Client: The target is a bacterial DUF3037 domain-containing protein: MHADKLYEYAVIRLVPKPEREEFFNIGVVMFSKKEKFIRVETKICPKKFALFCPELELKEIERSLDYFKKIANGDNFASPLSHLEIPERFRWLTAVRSAIIQTSRPHPGKSADLNKTFERLFAEAVL
The starting antibody Fv is: VH: EVQLVQSGAEVKKPGSSVKVSCKASGGSISLYHISWVRQAPGQGLEWMGAILGVFGDTNYAQKFQGRVTITADESTSTAYMELSSLRSEDTAVYYCAREMILIPVLYYWGQGTLVTVSS VL: NFMLTQPHSVSESPGKTVTISCTRSSGNGGLIFVQWYQQRPGSAPTTVIYEANNRHSGVPDRFSGSIDSSSNSASLTISGLKTEDEADYYCQSFDLSTQVFVFGGGTKLTVL

A model of the two together, with the target as the first chain:
């Protein structure tokens, strides 16, 4: 409310047929530079996956998404990317790097409670 | 599990070209980065280049720039690597490899194609 | 681009442990997306370790990988050595700036 915090978010998309411009939302990444905040959550509905993605392997997708989350959380075990400052991690996570897992453009916003806003955005976009 | 099956061995003369194929067994090839890696006799692995076929995005190692062309055909689920102006030093086994989704990791490998360049 | 340096050969007795190193030659970018491949004579490479420490499907847990950021190096460790582990081992990393894969020169593992 009056102590609003600036954030950016992007929607994470599964894009089984990029040439047909068909996709469904599977997650959200949100960050706030000033609040030193970053959060990523994903969920893939098995019924949607089976219907839209008959030629893809769900285990392979989930493996890649687990890595995506590790970068966001700053897990330094395997990658210097995890040691980047939060704005650079967000830029990397929102860059288009593959045909199958993509993100929307970042969207700016303001929030009194970043986690509560994240949960609302996730429910609206993914659930 | 993904299987990558490559075309058979070839014998070529210097100055000619070779085109090696790589067919994916389990679906689309154009949605993934497909890399080509070669190995001369008794030598290590050498990355040549890659393609993301659905976008037509290619990236070639500087050493092969101008001689290598990598393409993909979604209708046959096949990627191709063409190397021109062949020399005896191009004698090698040529491998295709498919990357993981999102992550630049060569996860699945083809069986290899021996190309012999001799007069 | 950078280079990856591996020892040319290593040897060790069955049942023992061996570590194969992979060192980035220059730059402050660190090692990212580190893989280890096994190649037996006459065969294609197969992925053993991906993303520094993840085992490929079917790889025994006696194979492990690690990164040492302070020395800009990666290691493949094989414990409980078996004669079937005798092979060439290649590390590989990724140059984010140029989007190219960089391979180490390979290490021949002999199990005596």
């Amino acid at each position: 409310m009056h102590a609003d915090k600036l954030y950016e978010y992007a929607v994470i998309r599964l894009v089984p047929k990029p040439e047909r411009e068909e996709f469904f939302n599977i997650g959200v990444v949100m960050f706030s530079k000033k609040e030193k905040f970053i959060r990523v959550e994903t969920k893939i509905c098995p019924k949607k996956f089976a219907l839209f993605c008959p030629e893809l392997e769900l285990k392979e997708i989930e493996r890649s998404l687990d890595y995506f989350k590790k970068i966001a959380n700053g897990d330094n075990f395997a990658s210097p990317l995890s040691h980047l400052e939060i704005p650079e991690r967000f830029r990397w996570l929102t860059a288009v790097r593959s045909a199958i897992i993509q993100t929307s453009r970042p969207h700016p916003g303001k929030s009194a409670d970043l986690n509560k806003t994240f949960e609302r955005l996730f429910a609206e976009a993914v659930l | 599990e993904v299987q990558l099956v490559q075309s058979g061995a070839e014998v070529k003369k210097p100055g000619s070209s070779v085109k090696v194929s790589c067919k994916a067994s389990g679906g689309s090839i154009s949605l993934y980065h497909i890399s080509w890696v070669r190995q001369a006799p008794g030598q290590g692995l050498e990355w040549m280049g890659a393609i993301l076929g659905v976008f037509g995005d290619t990236n070639y190692a500087q050493k092969f720039q101008g001689r290598v062309t990598i393409t993909a055909d979604e209708s046959t689920s096949t990627a191709y690597m063409e190397l021109s102006s062949l020399r005896s030093e191009d004698t090698a086994v040529y491998y295709c490899a498919r990357e993981m989704i999102l992550i630049p990791v060569l996860y699945y490998w083809g069986q290899g194609t021996l190309v012999t360049v001799s007069s | 681009n950078f280079m990856l340096t591996q020892p040319h050969s290593v040897s060790e007795s069955p049942g023992k442990t061996v570590t194969i190193s992979c060192t980035r030659s220059s730059g402050n970018g660190g090692l990212i997306f580190v893989q280890w491949y096994q190649q037996r004579p006459g065969s294609a490479p197969t992925t053993v370790i991906y993303e520094a420490n993840n085992r490929h499907s079917g790889v025994p847990d006696r194979f492990s990988g690690s990164i040492d950021s302070s020395s800009n190096s990666a290691s493949l460790t094989i414990s409980g050595l078996k004669t079937e582990d005798e092979a060439d081992y290649y590390c590989q990393s990724f140059d984010l700036s140029t989007q190219v894969f960089v391979f180490g020169g390979g290490t021949k593992l002999t199990v005596l």
How does it sit?

Consultant: All structures and outcomes here are computed, not measured. Numbering is sequential along each chain; H: and L: mark the heavy and light chains, and target residues have no prefix. In CDR-H3, H:Ile101 nestles among Glu60, Ile61, Ile100 and Ile101, while H:Arg98 salt-bridges Glu60. The other heavy loops cover Pro18, and the light chain reaches Tyr67 and Pro80.

Client: Round one changes H:Leu31 to Ile, H:Ile101 to Arg, H:Tyr107 to Asn and L:Phe33 to Glu. The originals touch Pro18, Ile100, Arg63 and Tyr67, respectively. Would binding get stronger?

Consultant: No, it is predicted to weaken greatly, with no reliable pose. Putting charges into hydrophobic contacts is a likely cause.

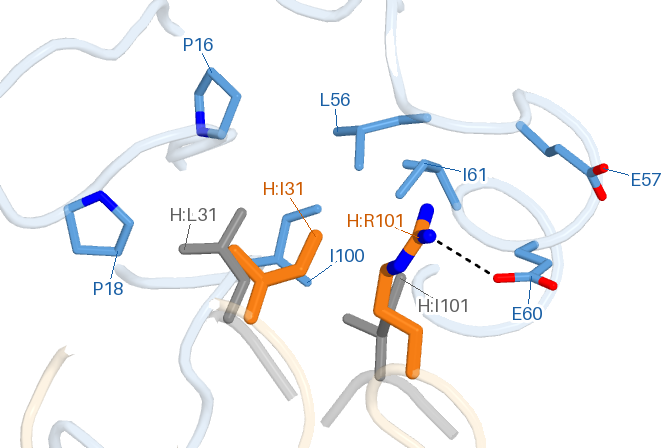
H:Ile101 to Arg and H:Leu31 to Ile near Pro18 and Ile100, with old side chains gray, new ones orange and target residues blue. The close-ups each come from a single predicted structure, whose polar contacts are dashed; only those that persist from model to model count as bonds in the text.

Client: Take H:Ser28 to Asn, grazing Glu55, and H:Arg98 to His, at the Glu60 bridge. Does this bind less or more avidly than the parent sequence?

Consultant: Far less avidly in the prediction, without a dependable pose. Histidine, shorter and mostly neutral, probably cannot keep the bridge.

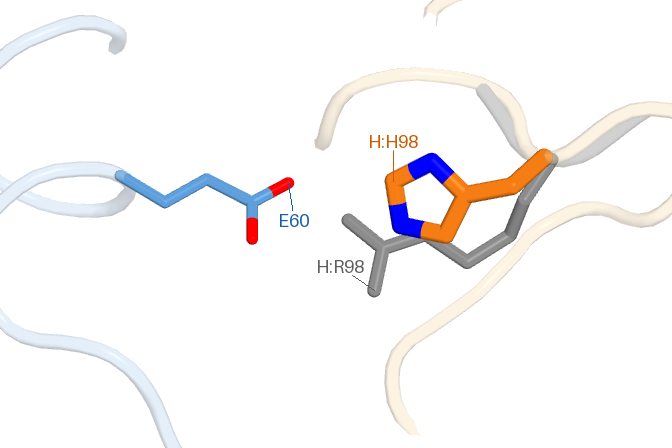
H:Arg98 to His beside Glu60, overlaid on the parent pose.

Client: What follows from H:His33 to Glu, H:Phe55 to Met, H:Leu102 to Tyr and L:Ala52 to Gln? The first barely reaches Arg97; the others contact Pro18, Phe68 and Ala78, respectively.

Consultant: Predicted binding becomes much weaker. H:Tyr102 adds a hydrogen bond to the Leu93 backbone, but H:Met55 disengages and L:Tyr50 leaves Arg63. The larger tyrosine may disturb the surrounding fit.

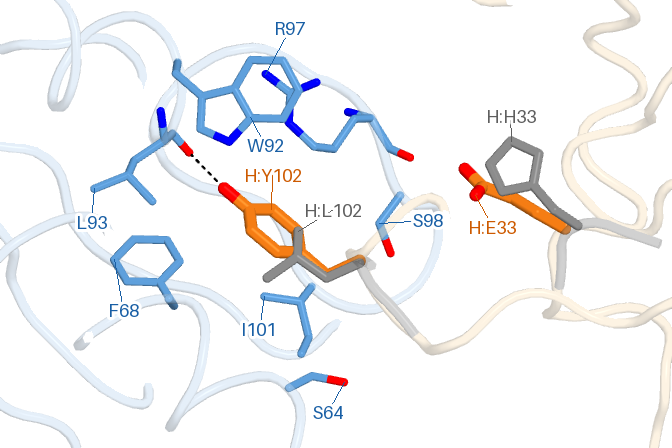
H:Leu102 to Tyr and H:His33 to Glu near Phe68, Leu93 and Arg97.

Client: Is the binder better with H:Ile101 to Glu, beside Glu60 and Ile100, and L:Asn53 to Ile, which starts without steady contact?

Consultant: No, predicted far worse, with no trustworthy placement. Burying a carboxylate beside Glu60 is probably costly.

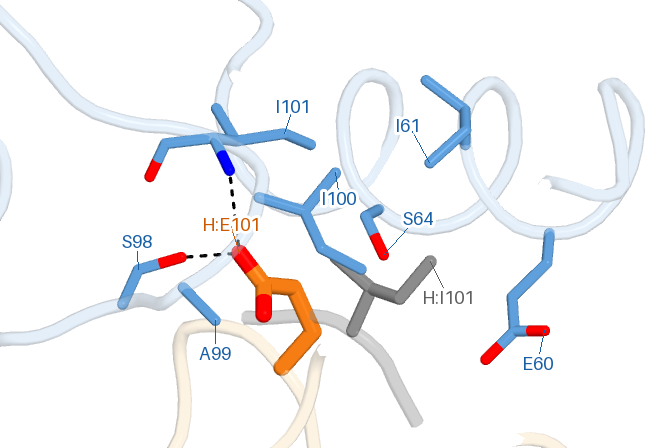
H:Ile101 to Glu among Glu60, Ile61 and Ile100.

Client: Suppose we change H:Leu31 to Arg and H:Phe55 to Arg, both on Pro18, L:Ile32 to Ser, on Pro80, and L:Leu96 to Phe, grazing Leu81. Would binding strengthen?

Consultant: Yes, greatly, by prediction, and this becomes the parent sequence. The pose shifts. H:Arg31 salt-bridges Glu55 and hydrogen-bonds the Pro16 backbone, while L:Phe96 covers Pro80 and Leu81. H:Arg55 and L:Ser32 make little contact, so the other two plausibly contribute more, though none is isolated.

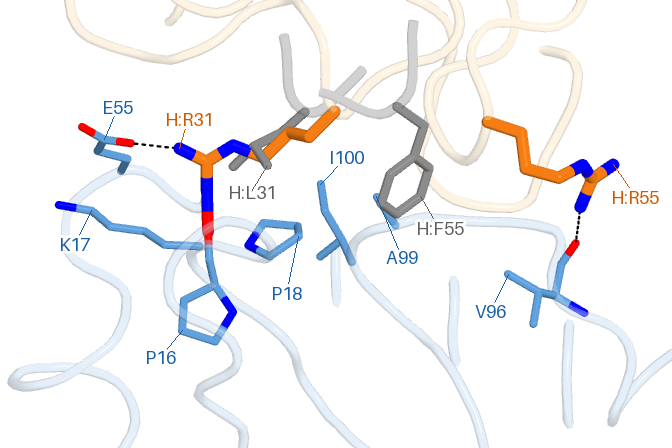
H:Leu31 to Arg and H:Phe55 to Arg near Pro16, Pro18 and Glu55.

Client: Next come H:Arg31 to Leu, H:Val54 to Ile, L:Asn54 to Tyr and L:Phe96 to Ile, whose partners include Glu55, Val96, Arg63 and Pro80, respectively. Less or more avid?

Consultant: Much less avid, as modelled. The pose moves, H:Leu31 keeps only nonpolar contacts, L:Tyr54 turns to Lys70, and L:Ile96 loses Pro80. Lost polar bonds may explain part of it.

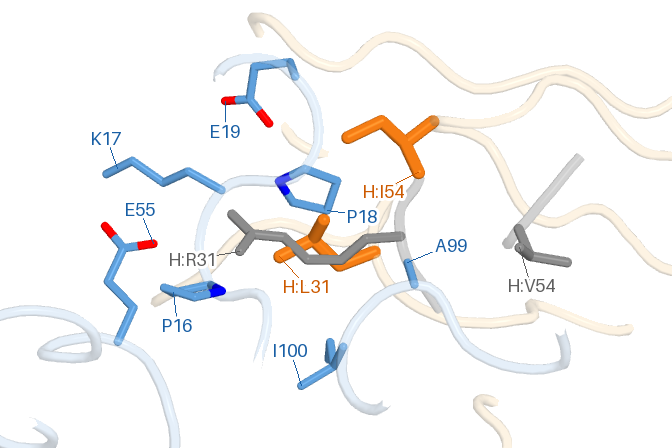
H:Arg31 to Leu and H:Val54 to Ile near Pro18 and Glu55.

Client: What is the consequence of H:Ile101 to Asn, against Ile100 and Ile101, with H:Tyr107 to His, against Glu60?

Consultant: Computed binding falls sharply, and the pose is uncertain. Asparagine is similar in size to isoleucine, so its polarity may be the trouble.

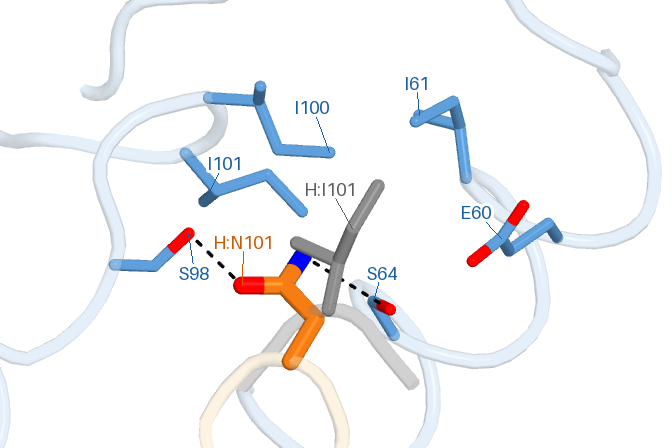
H:Ile101 to Asn among Ser64, Ile100 and Ile101.

Client: Do L:Tyr50 to Leu and L:Asn54 to Asp make a better binder? Both originals hydrogen-bond Arg63.

Consultant: No, predicted comparable, so the parent sequence stays. L:Leu50 still rests against Arg63 and L:Asp54 salt-bridges it, perhaps offsetting the lost hydrogen bonds.

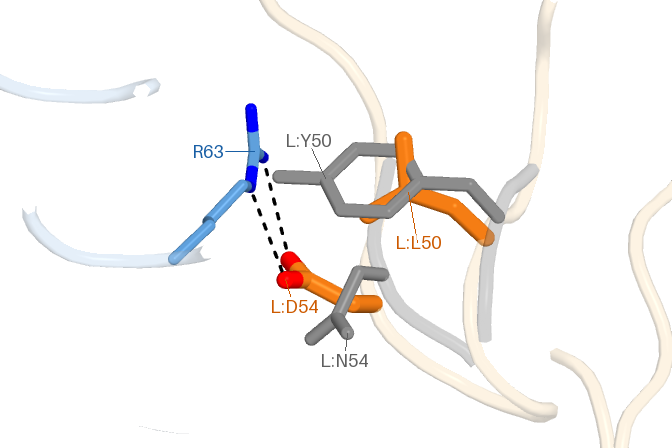
L:Tyr50 to Leu and L:Asn54 to Asp around Arg63.

Client: Would binding strengthen with H:Arg31 to Leu, H:Tyr32 to His, H:Met100 to Phe and L:Phe96 to Ile? These currently meet Glu55, Ile100, Arg63 and Pro80, respectively.

Consultant: No, it is expected to weaken greatly. In a shifted pose, H:His32 only brushes Ile100 and the other three contacts disappear. A new bridge from H:Glu99 to Arg97 apparently cannot compensate.

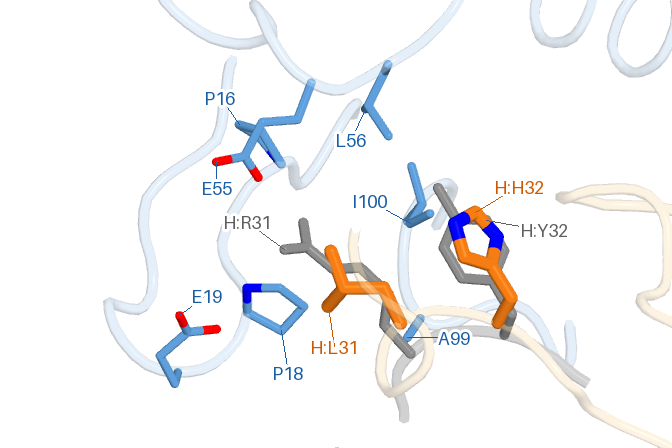
H:Arg31 to Leu and H:Tyr32 to His near Pro18 and Ile100.

Client: This round has H:Val54 to Tyr, on Val96, H:Met100 to His and H:Ile101 to His, both on Glu60, and L:Phe96 to Ile, on Pro80. Less or more avid?

Consultant: Far less avid by prediction, with no convincing pose. Another polar replacement for H:Ile101 is a reasonable suspect.

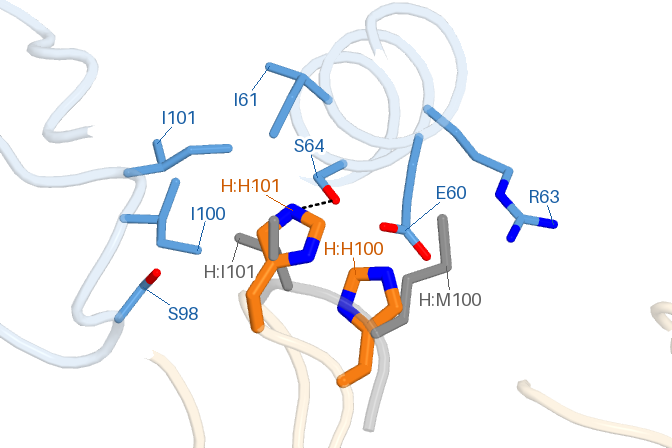
H:Ile101 to His and H:Met100 to His near Glu60 and Arg63.

Client: What happens with H:Arg31 to Lys, H:Met100 to Leu, L:Ser32 to Thr and L:Phe96 to Leu? The first bridges Glu55, the second touches Glu60 and Arg63, and the light pair borders Pro80.

Consultant: Predicted binding is essentially unchanged, and the parent sequence stays. H:Lys31 keeps the Pro16 bond but loses Glu55, H:Leu100 keeps Glu60, and L:Leu96 holds Pro80 and Leu81. New hydrogen bonds from L:Thr32 to the Ser79 backbone may balance the loss.

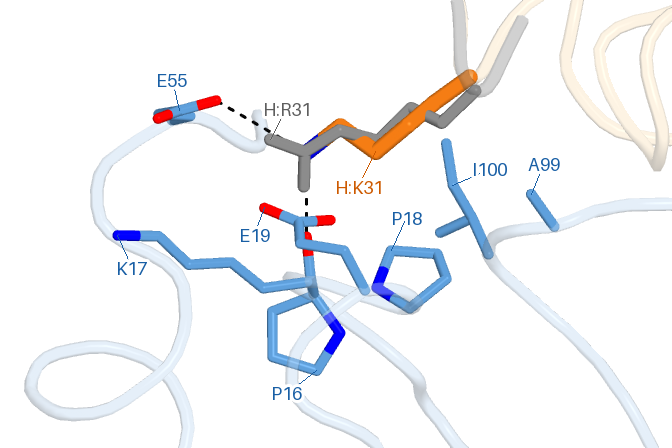
H:Arg31 to Lys near Pro16, Pro18 and Glu55.

Client: Is H:Arg98 to Tyr with H:Met100 to Gln better? Both originals engage Glu60.

Consultant: No, predicted far worse, with the placement unresolved. Tyrosine lacks the charge to pair with Glu60, which probably matters.

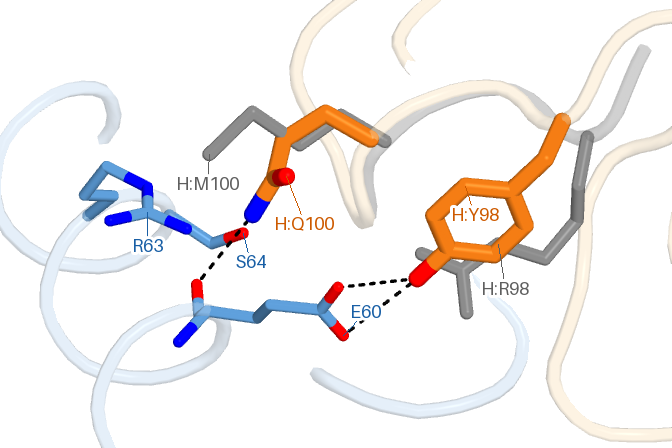
H:Met100 to Gln and H:Arg98 to Tyr near Glu60 and Arg63.

Client: If the binder carried H:Arg31 to Asn, at Pro16 and Glu55, and H:Met100 to Leu, at Glu60 and Arg63, would binding strengthen?

Consultant: Yes, it is predicted to, and this becomes the parent sequence. H:Asn31 lies against Pro18 and Ala99 and hydrogen-bonds Glu19. H:Leu100 keeps Glu60, while H:Leu102 gains Arg97 and H:Ile103 gains Arg63. Those gains also appear in the earlier tie containing H:Leu100, so asparagine may make the difference, although other mutations cloud that comparison.

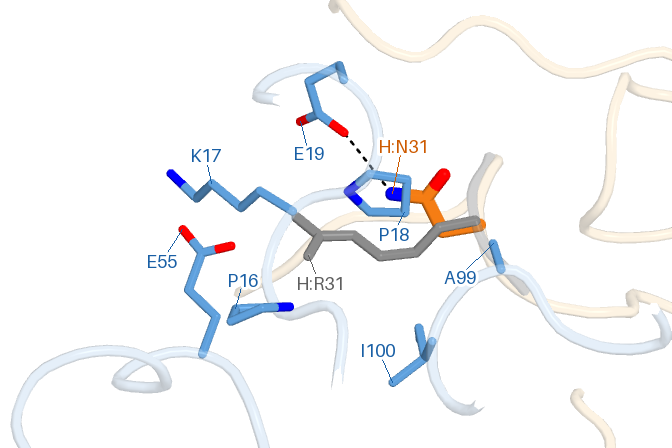
H:Arg31 to Asn near Pro18, Glu19 and Ala99.

Client: Consider H:Tyr32 to Asp, H:Leu102 to Ile, H:Tyr107 to Arg and L:Phe33 to Glu, now touching Ile100, Ile101, Arg63 and Tyr67, respectively. Less or more avid?

Consultant: Much less avid, as computed, with no reliable pose. Exchanging three aromatic rings for charges probably strips away packing.

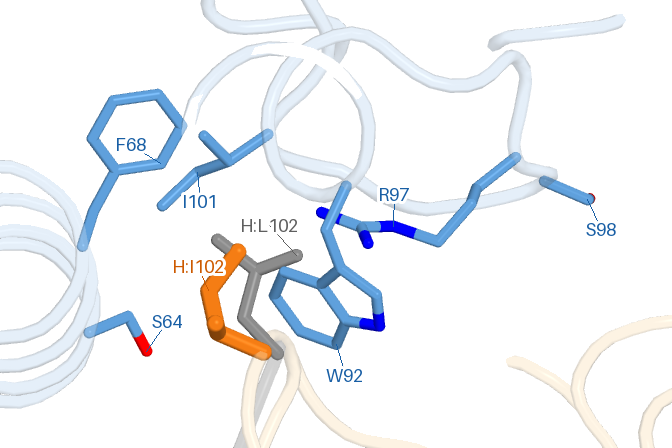
H:Leu102 to Ile near Arg97, Ser98 and Ile101.

Client: What comes of H:Arg98 to His, at the Glu60 bridge, and H:Tyr107 to Gln, at a hydrogen bond to Arg63?

Consultant: Modelled binding becomes far weaker, and no clear pose emerges. Losing the bridge is again a likely cause, though the tyrosine may matter too.

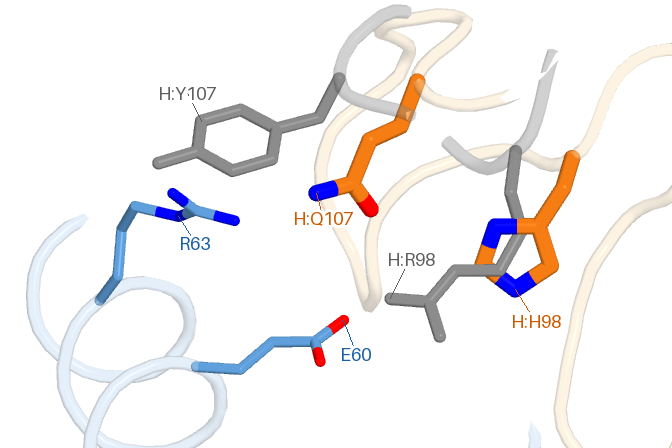
H:Tyr107 to Gln and H:Arg98 to His beside Glu60 and Arg63.

Client: Do H:Gly53 to Pro, H:Pro104 to Gly, L:Gly30 to Ala and L:Phe33 to Tyr improve it? The first two skim Ala99 and Tyr67, the third lacks steady contact, and the fourth leans on Tyr67 and Ser79.

Consultant: No, predicted far worse. Without a dependable pose, contacts cannot explain it, but the glycine and proline mutations may reshape the loops.

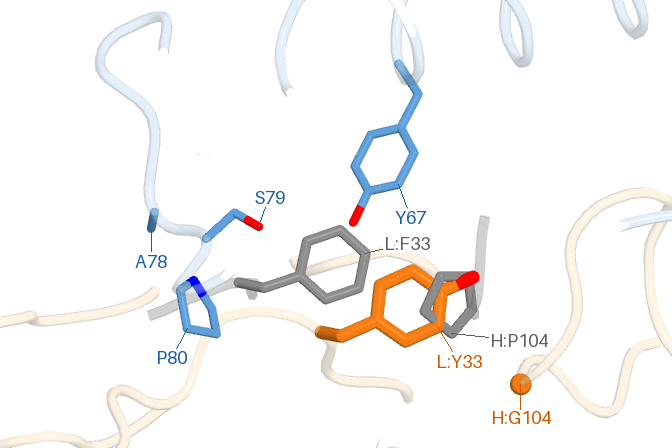
L:Phe33 to Tyr and H:Pro104 to Gly near Tyr67 and Ser79.

Client: Which design comes out best?

Consultant: The one carrying H:Leu31 to Asn, H:Phe55 to Arg, H:Met100 to Leu, L:Ile32 to Ser and L:Leu96 to Phe. It has a confidently modelled interface and is predicted to bind far better than the start: VH: EVQLVQSGAEVKKPGSSVKVSCKASGGSISNYHISWVRQAPGQGLEWMGAILGVRGDTNYAQKFQGRVTITADESTSTAYMELSSLRSEDTAVYYCARELILIPVLYYWGQGTLVTVSS VL: NFMLTQPHSVSESPGKTVTISCTRSSGNGGLSFVQWYQQRPGSAPTTVIYEANNRHSGVPDRFSGSIDSSSNSASLTISGLKTEDEADYYCQSFDFSTQVFVFGGGTKLTVL

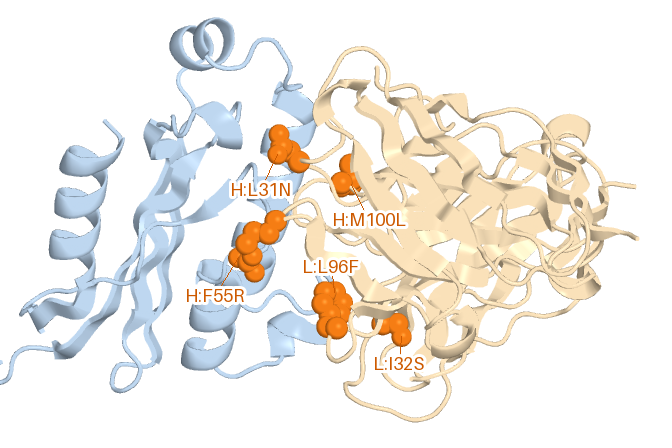
The final complex, with the target pale blue, the binder pale orange and side chains differing from the start as orange spheres.

Client: What does this target want from a binder?

Consultant: The predictions favor a CDR-H3 with positive H:Arg98 paired to Glu60 and hydrophobic H:Ile101 against Ile100 and Ile101, flanked by nonpolar H:Leu100, H:Leu102 and H:Ile103. At H:31 they favor a hydrogen-bond donor that also lies against Pro18, such as asparagine or arginine. At L:96, phenylalanine or leucine can cover Pro80 and Leu81, and the light-chain contacts around Arg63 allow some variation.

They disfavor replacing H:Arg98 or making H:Ile101 polar or charged. Variants that replace the aromatic H:Tyr32, H:Tyr107 or L:Phe33, or alter loop glycines and proline, also fare poorly. Because every round combines mutations, each single-position preference remains an inference.